# Reading a nanobody's interface with a c-type cytochrome

The target, a c-type cytochrome from Thermaceae, possibly one domain of it: MARKAAPWLPTVLLLALALALGQGGPQAQPKAPSPQAQQLELGKQTYQKHCASCHDQGALVLVGKDPLNRLTRYRTAKGLFDYLTIAMPPTNPGGLKDEEYWALIAFILAENKILPPDVVVGQGNGAQIPIRPPGP

The starting nanobody: QVQLQESGGGLVQAGGSLRLSCAASGSSSNINVFGWYRQAPGKQRELVAVIAKTKTLSADSVKGRFTISRDNAKNTVYLQMDSLRPEDTAVYYCNAEQFGPTFEDYWGQGTQVTVSS

The two are predicted to dock like this:
């Protein structure tokens, strides 16, 4: 027994499915992360990979309670960059990419609530980004 | 514990030279970073120069005039200061950082450098 299917039934079903999909509610689109958010994510990942094992263990805390007393000696994001590239990490000083050091600095400043909004920290602006406590 | 003793400060005329020394004693093996910092009256303490194992960094204001060096056998850091200017007047502090199971950060008592015009 041959079953007869109308030749347009597959086409109508495809059109109806396409119309149903095309007339469904608007597809939610995730908002793209800002350039600062992208830098902060790199900074967080770099910190966890290369820094956290020492700096989260109570020796010299870079985020949280009172870390800014240590950091203000470098005066600016560029000052901190210059220090990190010769001294950190201790097992391979200066061994990270420059982009990773800038992202680390952005992350540390953000965690200490002194990173300006919408700033991507780098060689072009690092000397103008101060490291000092926020106001009371 | 590490103790730091600075020496070599004093009064000098502009254009002159001084050499600061800082000897580390106590549990002072494996000092990873030596540094010199300075504090002028009414200003924050600022980085002048640091030396890790072999790499050095100097503040832009002193590049070409100041040279940091270290003698690991003596656990001593030096700052050669040439072409001194009145704005170099400050208390100069030695700093040592020791990276071990804990991070240790030690400071000297400071030595006065005064540059007269």
């Amino acid at each position: 027994m041959a079953r007869k299917a109308a030749p347009w039934l597959p086409t109508v079903l495809l059109l109806a499915l396409a119309l149903a999909l095309g007339q469904g509610g608007p597809q939610a689109q995730p908002k793209a992360p800002s350039p600062q958010a992208q830098q902060l994510e790199l900074g967080k990942q770099t910190y966890q990979k290369h820094c956290a094992s020492c700096h989260d263990q109570g020796a010299l805390v870079l985020v949280g309670k009172d870390p800014l007393n240590r950091l203000t000696r470098y005066r600016t994001a560029k000052g901190l960059f210059d220090y990190l590239t010769i001294a950190m990490p201790p097992t391979n000083p200066g061994g990270l990419k420059d982009e990773e050091y800038w992202a680390l600095i952005a992350f540390i400043l953000a965690e200490n609530k002194i990173l300006p909004p919408d700033v991507v920290v780098g060689q072009g602006n690092g000397a103008q980004i101060p490291i000092r406590p926020p106001g009371p | 514990q590490v103790q730091l003793q600075e020496s070599g400060g004093g009064l000098v005329q502009a254009g002159g030279s001084l050499r600061l020394s800082c000897a580390a004693s106590g549990s002072s093996s494996n000092i990873n970073v030596f540094g010199w910092y300075r504090q002028a009256p009414g200003k924050q303490r600022e980085l002048v120069a640091v030396i890790a194992k072999t790499k050095t960094l100097s503040a832009d204001s002193v590049k070409g005039r100041f040279t940091i060096s270290r003698d690991n056998a003596k656990n001593t850091v030096y700052l050669q200061m040439d072409s001194l200017r009145p704005e170099d007047t400050a208390v100069y502090y030695c700093n040592a950082e020791q990276f071990g199971p804990t991070f240790e950060d030690y400071w000297g008592q400071g030595t006065q450098v005064t540059v007269s015009s």

The site is mostly helical. It includes the target's charged Arg70, Arg73 and Asp82, a largely nonpolar patch of Tyr83, Ile86 and Ala87, and a loop carrying Met88, Pro90 and Pro93. The nanobody meets it with its CDR2 and CDR3 loops and part of its framework.

All structures and binding effects here are model predictions, not experimental findings. Numbering runs sequentially along each chain rather than by an antibody scheme. Every swap is in the nanobody, and each mutant is built from and compared with the best design so far.

## CDR1 and CDR2 along the Ile86 helix

The first mutant combines Val33 to Arg with Lys55 to Trp, and is computed to be strongly unfavorable. Val33, in CDR1, only grazes the target's Tyr83 and Ala87, while Lys55, in CDR2, rests on its Ile86. The mutant has no reliable binding pose. Both replacements are bulkier and may crowd the site, but neither can be blamed alone.

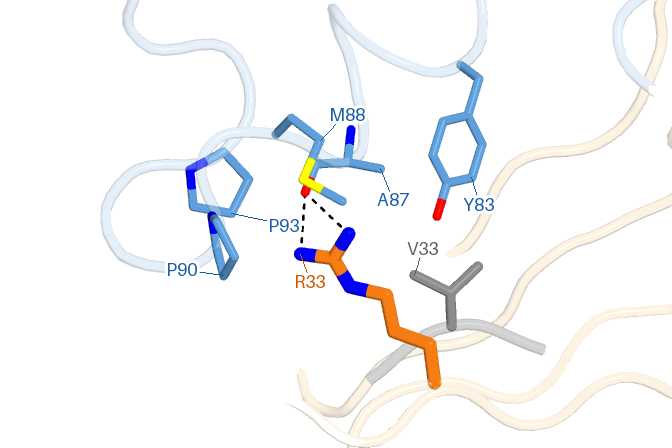
Val33 to Arg near the target's Tyr83 and Ala87, with the old side chain gray, the new one orange and target residues blue. Dashes in these pictures mark polar contacts in a single prediction; only those that persist from model to model count as bonds in the text.

Leu57 to Lys, in CDR2, is computed to be favorable. Leucine lies against the target's Asp82. Lysine keeps that contact, reaches the target's Ile86 and hydrogen-bonds to its Thr85. A long chain with a positive, polar tip plausibly suits a spot where acidic and greasy groups meet. Lys57 is carried forward.

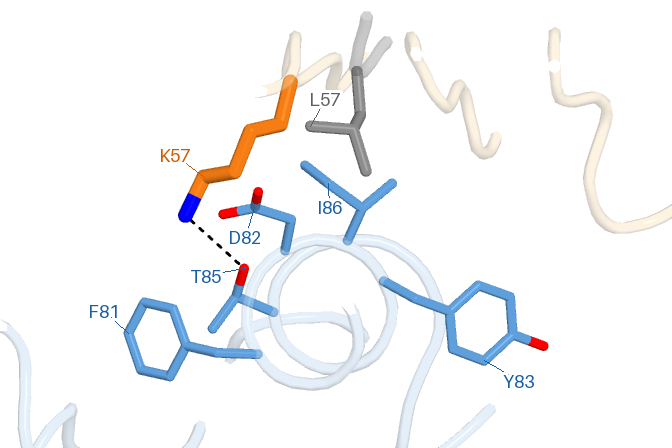
Leu57 to Lys beside the target's Asp82, Thr85 and Ile86.

For Lys55 to Arg, the computed effect is neutral. Lysine, which now hydrogen-bonds to the backbone of the target's Pro93, gives way to an arginine that bonds to the backbone of its Thr85. This looks like an even trade, and lysine stays.

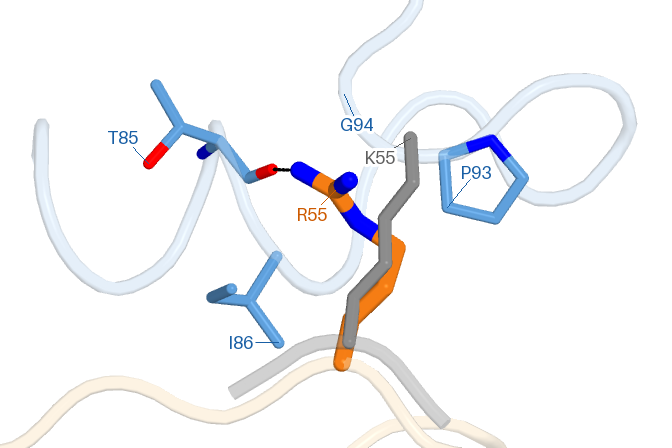
Lys55 to Arg with the target's Thr85 and Pro93.

Next door to Lys57, Ser58 to Tyr is computed to be unfavorable. Either residue merely brushes the target's Asp82, so the ring adds little. The cost may be indirect: the nanobody's Lys57 loses its bond to the target's Thr85, and its Lys63 comes near the target's like-charged Lys78.

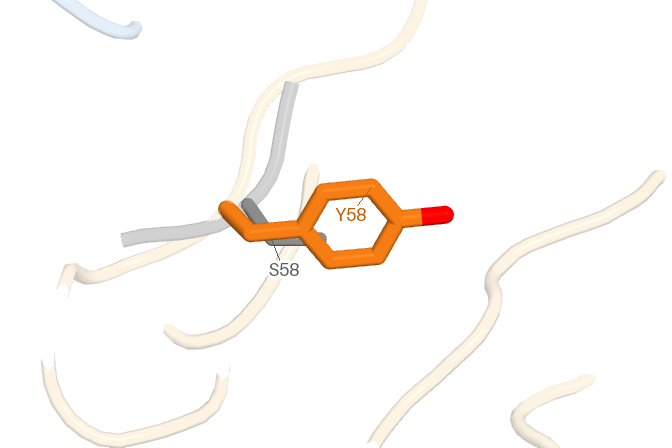
Ser58 to Tyr, with no target residue close enough to draw.

## CDR3 and the flanks of CDR2

Pairing Ala59 to Asp with Phe99 to Ile gives a mutant computed to be unfavorable. Asp59, in CDR2, gains a salt bridge to the target's Arg75. In CDR3, Phe99 covers the target's Met88 and Pro90, whereas isoleucine keeps only Pro90. The nanobody's Lys55 also loses its backbone bond. A new salt bridge does not guarantee a better predicted interface.

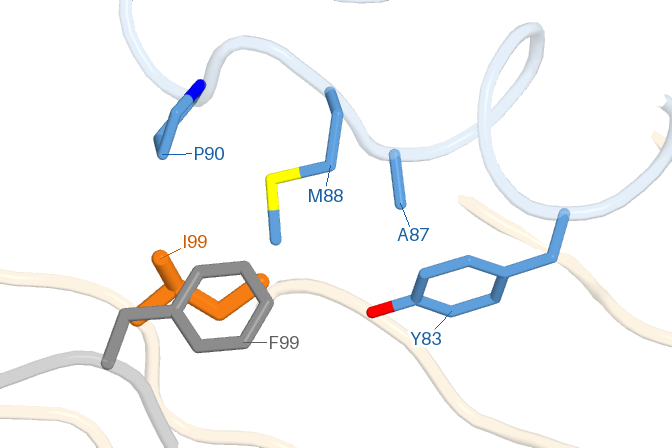
Phe99 to Ile near the target's Met88 and Pro90.

Phe99 to Lys is computed to make little difference. Lysine gives up the ring's contacts with the target's Met88 and Pro90 and finds no lasting partner. The nanobody's Phe103 may compensate by settling against the target's Cys54 and His55. The swap is not kept.

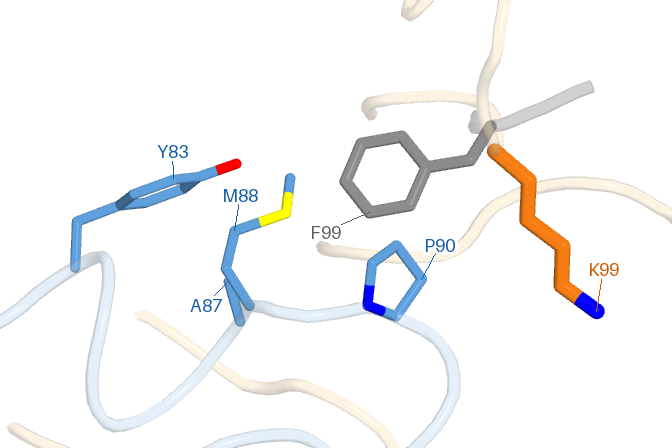
Phe99 to Lys beside the target's Met88 and Pro90.

Further along CDR3, Phe103 to Val is computed to be unfavorable. The ring lies against the target's Leu60 and Arg70, but valine reaches only Leu60. A short, branched side chain may leave too much of this space empty.

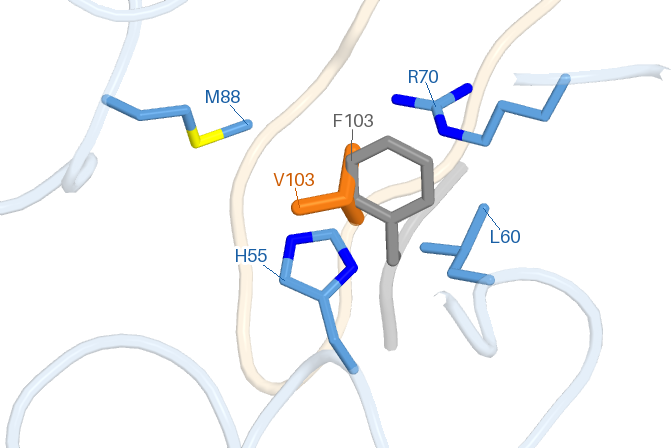
Phe103 to Val near the target's Leu60 and Arg70, with the old binder laid onto the new pose.

Val50 to Glu together with Phe99 to Met is also computed to be unfavorable. Val50, in CDR2, sits on the target's Tyr83 and Ile86, which glutamate hardly touches, and Met99 keeps Pro90 but not Met88 on the target. The pose shifts, breaking the salt bridge from framework Glu46 to the target's Arg75. A charge on a nonpolar patch is a plausible cause, though it is not tested alone.

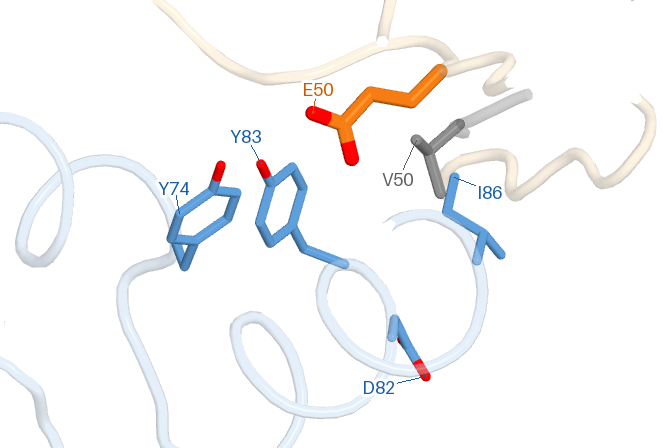
Val50 to Glu facing the target's Tyr83 and Ile86.

With Thr56 to Ile, in CDR2, the computed result is unfavorable. Both side chains only skim the target's Ile86, and framework Leu47 loses contact with the target's Tyr83. These small changes do not clearly explain the result.

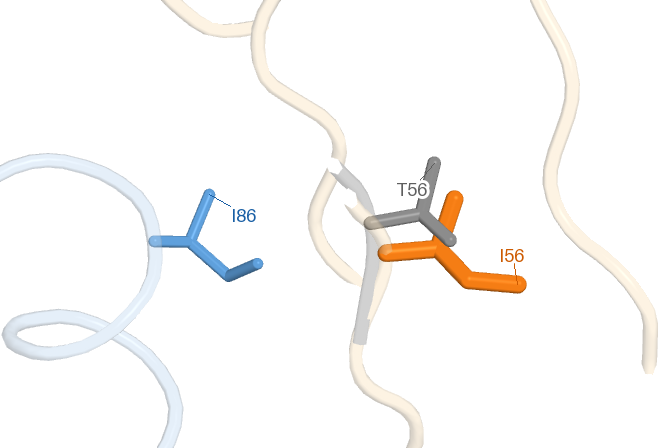
Thr56 to Ile near the target's Ile86.

Phe103 to Gln is computed to be about neutral and is not kept. Glutamine trades firm packing on the target's Leu60 and Arg70 for light contact over a wider area, while the nanobody's Asp105 regains a salt bridge to that arginine. Given the valine result, reach may matter more here than an aromatic ring.

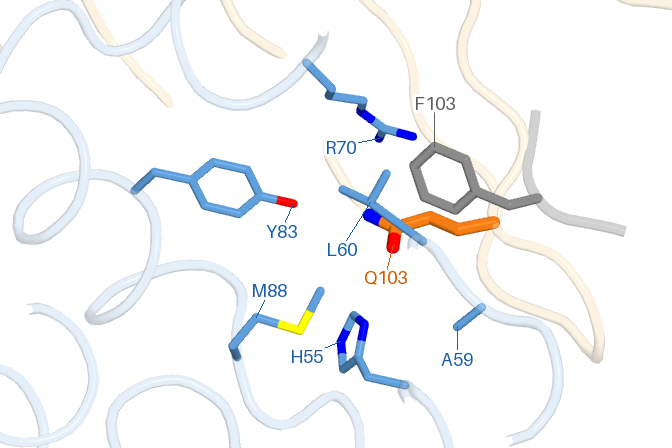
Phe103 to Gln among the target's His55, Leu60, Arg70 and Met88.

Combining Lys55 to Arg with Phe99 to Gly is computed to be unfavorable. Arginine again bonds to the backbone of the target's Thr85 and also leans on its Ile86. Glycine makes no stable contact, and the nanobody's Glu97 loses its salt bridge to the target's Arg73. Since Arg55 alone is neutral, suspicion falls on glycine, which may loosen CDR3.

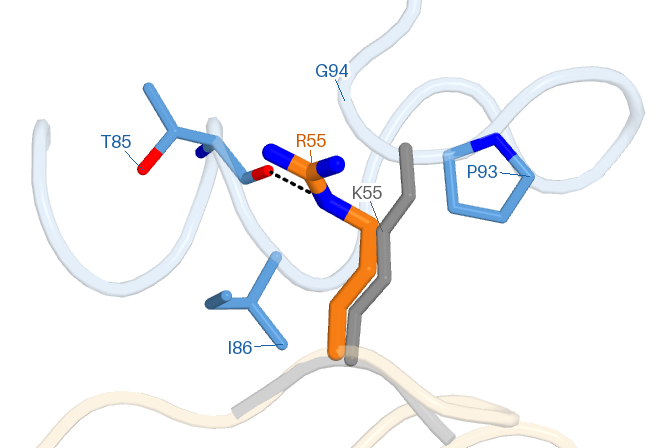
Lys55 to Arg near the target's Thr85, Ile86 and Pro93.

## Around the target's Ile86 and Ala87

A mutant with Ala52 to Val, Ala59 to Val and Asn95 to Phe is computed to be unfavorable. Val52, in CDR2, extends alanine's contact with the target's Ile86 to its Ala87 and Pro93. Val59 remains peripheral, and Phe95, in CDR3, loses asparagine's faint contact with the target's Arg73. The nanobody's Val50 also comes off the target's Tyr83, so added bulk may disturb existing packing.

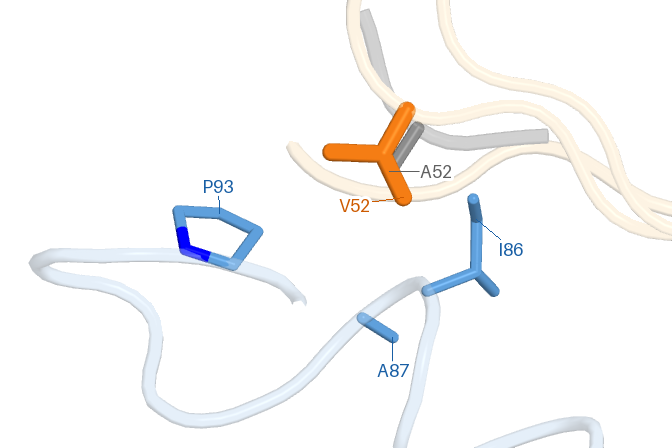
Ala52 to Val beside the target's Ile86, Ala87 and Pro93.

Ala52 to Asn with Lys55 to Arg is computed to be favorable. Asparagine keeps alanine's contact with the target's Ile86 and adds a hydrogen bond to its backbone. Arginine leaves the target's Pro93 to bond to the backbone of its Thr85 and rest on Ile86. Exposed backbone near a helix end offers good partners for such donors. Because Arg55 alone is neutral, the gain probably comes from Asn52 or the pairing. Both are carried forward.

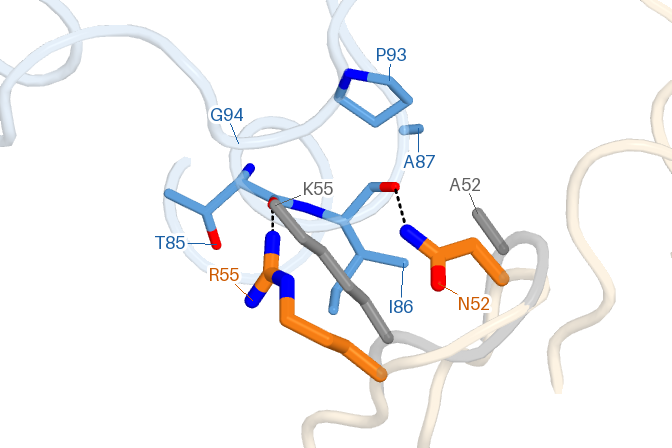
Lys55 to Arg and Ala52 to Asn around the target's Thr85, Ile86 and Ala87.

Together, Asn32 to His, Pro101 to Gly and Asp105 to Glu are computed to be favorable. In CDR1, where asparagine has no steady partner, histidine bonds to the backbone of the target's Ala87 and lies on its Pro90. In CDR3, position 101 stays off the target, and Glu105 preserves the salt bridge to the target's Arg73. The nanobody's Lys57 also gains a salt bridge to the target's Asp82. Credit cannot be divided, and all three swaps are kept.

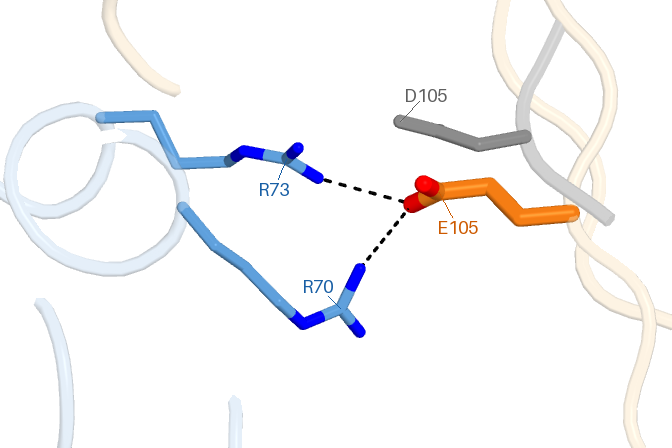
Asp105 to Glu with the target's Arg70 and Arg73.

## From the target's Tyr83 out to Pro90 and Arg73

The computed effect of Ile51 to Tyr, Arg55 to Met and Glu97 to Phe is strongly unfavorable. Position 51, in CDR2, stays at the fringe of the target's Ile86. Methionine keeps arginine's packing there but cannot replace its bond to the target's Thr85 backbone. In CDR3, Phe97 loses glutamate's hydrogen bond and close contact with the target's Tyr83. Lost polar contacts and added bulk could both contribute.

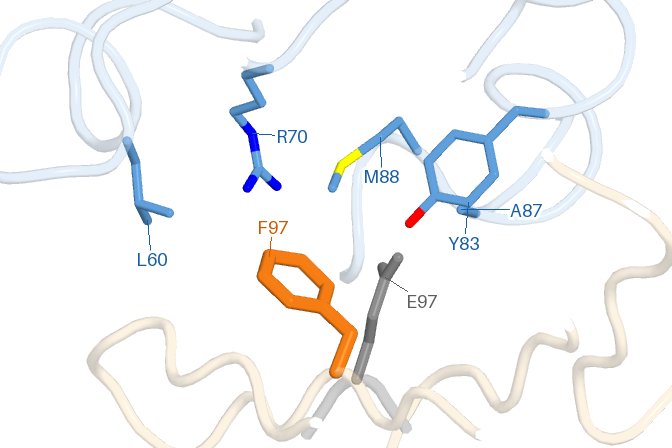
Glu97 to Phe near the target's Leu60 and Tyr83.

Val33 to Leu, Glu97 to Leu and Gln98 to Val are jointly computed to be neutral, and none is kept. Leu33 spreads from the target's Ala87 onto its Tyr83 and Ile86, Leu97 forfeits the bond to that tyrosine, and position 98 stays clear of the target. The extra packing may offset the lost bond, which appears dispensable in this setting.

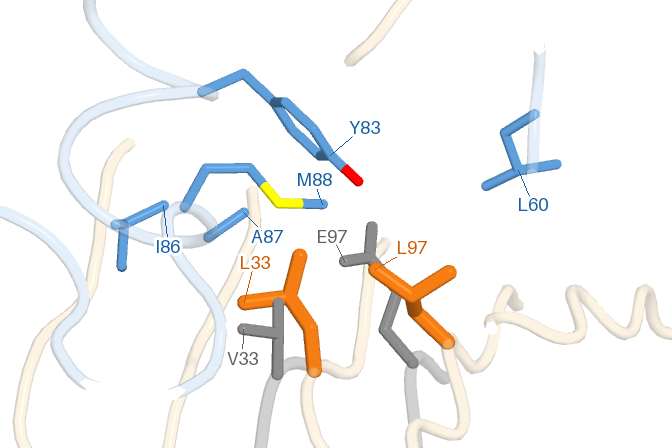
Val33 to Leu and Glu97 to Leu around the target's Tyr83, Ile86 and Ala87.

His32 to Tyr is computed to leave things about level. Tyrosine retains the bond to the target's Ala87 backbone and the Pro90 contact, adding packing on Ala87 and Pro93. Either ring with a hydrogen-bond donor seems to serve, and histidine stays.

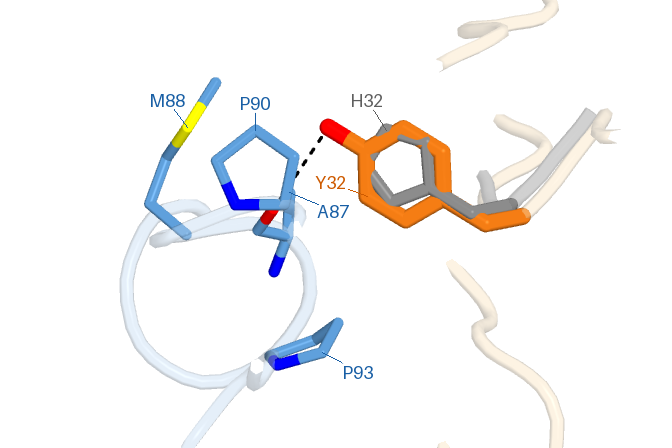
His32 to Tyr beside the target's Ala87, Pro90 and Pro93.

Asn52 to Asp, Phe99 to Glu and Glu105 to Gln make a mutant computed to be strongly unfavorable. Aspartate, lacking asparagine's donor, loses the bond to the target's Ile86 backbone. Glu99 abandons the target's Pro90 and Thr91, and Gln105 reduces the salt bridge with its Arg73 to a hydrogen bond. Each loss could matter, but their shares are unknown.

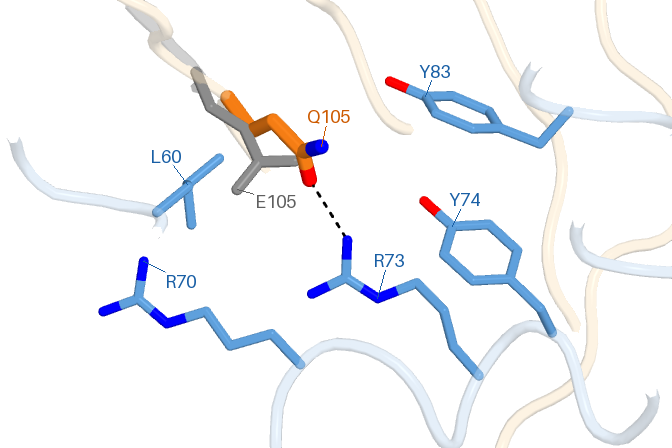
Glu105 to Gln near the target's Arg70 and Arg73.

## What this target wants

The best design overall carries His32, Asn52, Arg55, Lys57, Gly101 and Glu105. It is computed to be far more favorable than the start, with a confidently predicted interface.

Its sequence: QVQLQESGGGLVQAGGSLRLSCAASGSSSNIHVFGWYRQAPGKQRELVAVINKTRTKSADSVKGRFTISRDNAKNTVYLQMDSLRPEDTAVYYCNAEQFGGTFEEYWGQGTQVTVSS

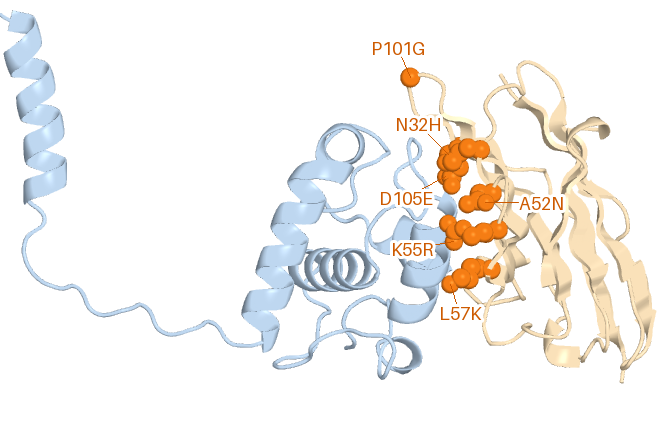
The final complex, with the target pale blue, the nanobody pale orange and side chains that differ from the start as orange spheres.

The predictions favor a nonpolar core ringed by hydrogen-bond donors. The nanobody's Val33 and Val50 cover the target's Tyr83, Ile86 and Ala87, while Arg55, Asn52 and a polar ring at 32 engage the target's backbone from Thr85 to Ala87. Lys57, the one swap computed to help by itself, faces the target's Asp82.

On the other side, the favored design meets the target's Arg73 with Glu105 and framework Tyr37 and Trp107, and pairs Glu46 with the target's Arg75. Nanobody position 103 seems to need reach, from Phe or Gln, while 97 and 99 tolerate some change.

The predictions argue against Val103 and against extra bulk at the peripheral positions 56 and 58. Less certainly, since these swaps come only in combinations, they discourage acids at 50 and 52, glycine at 99, giving up the donor at 55 and removing the charge at 105.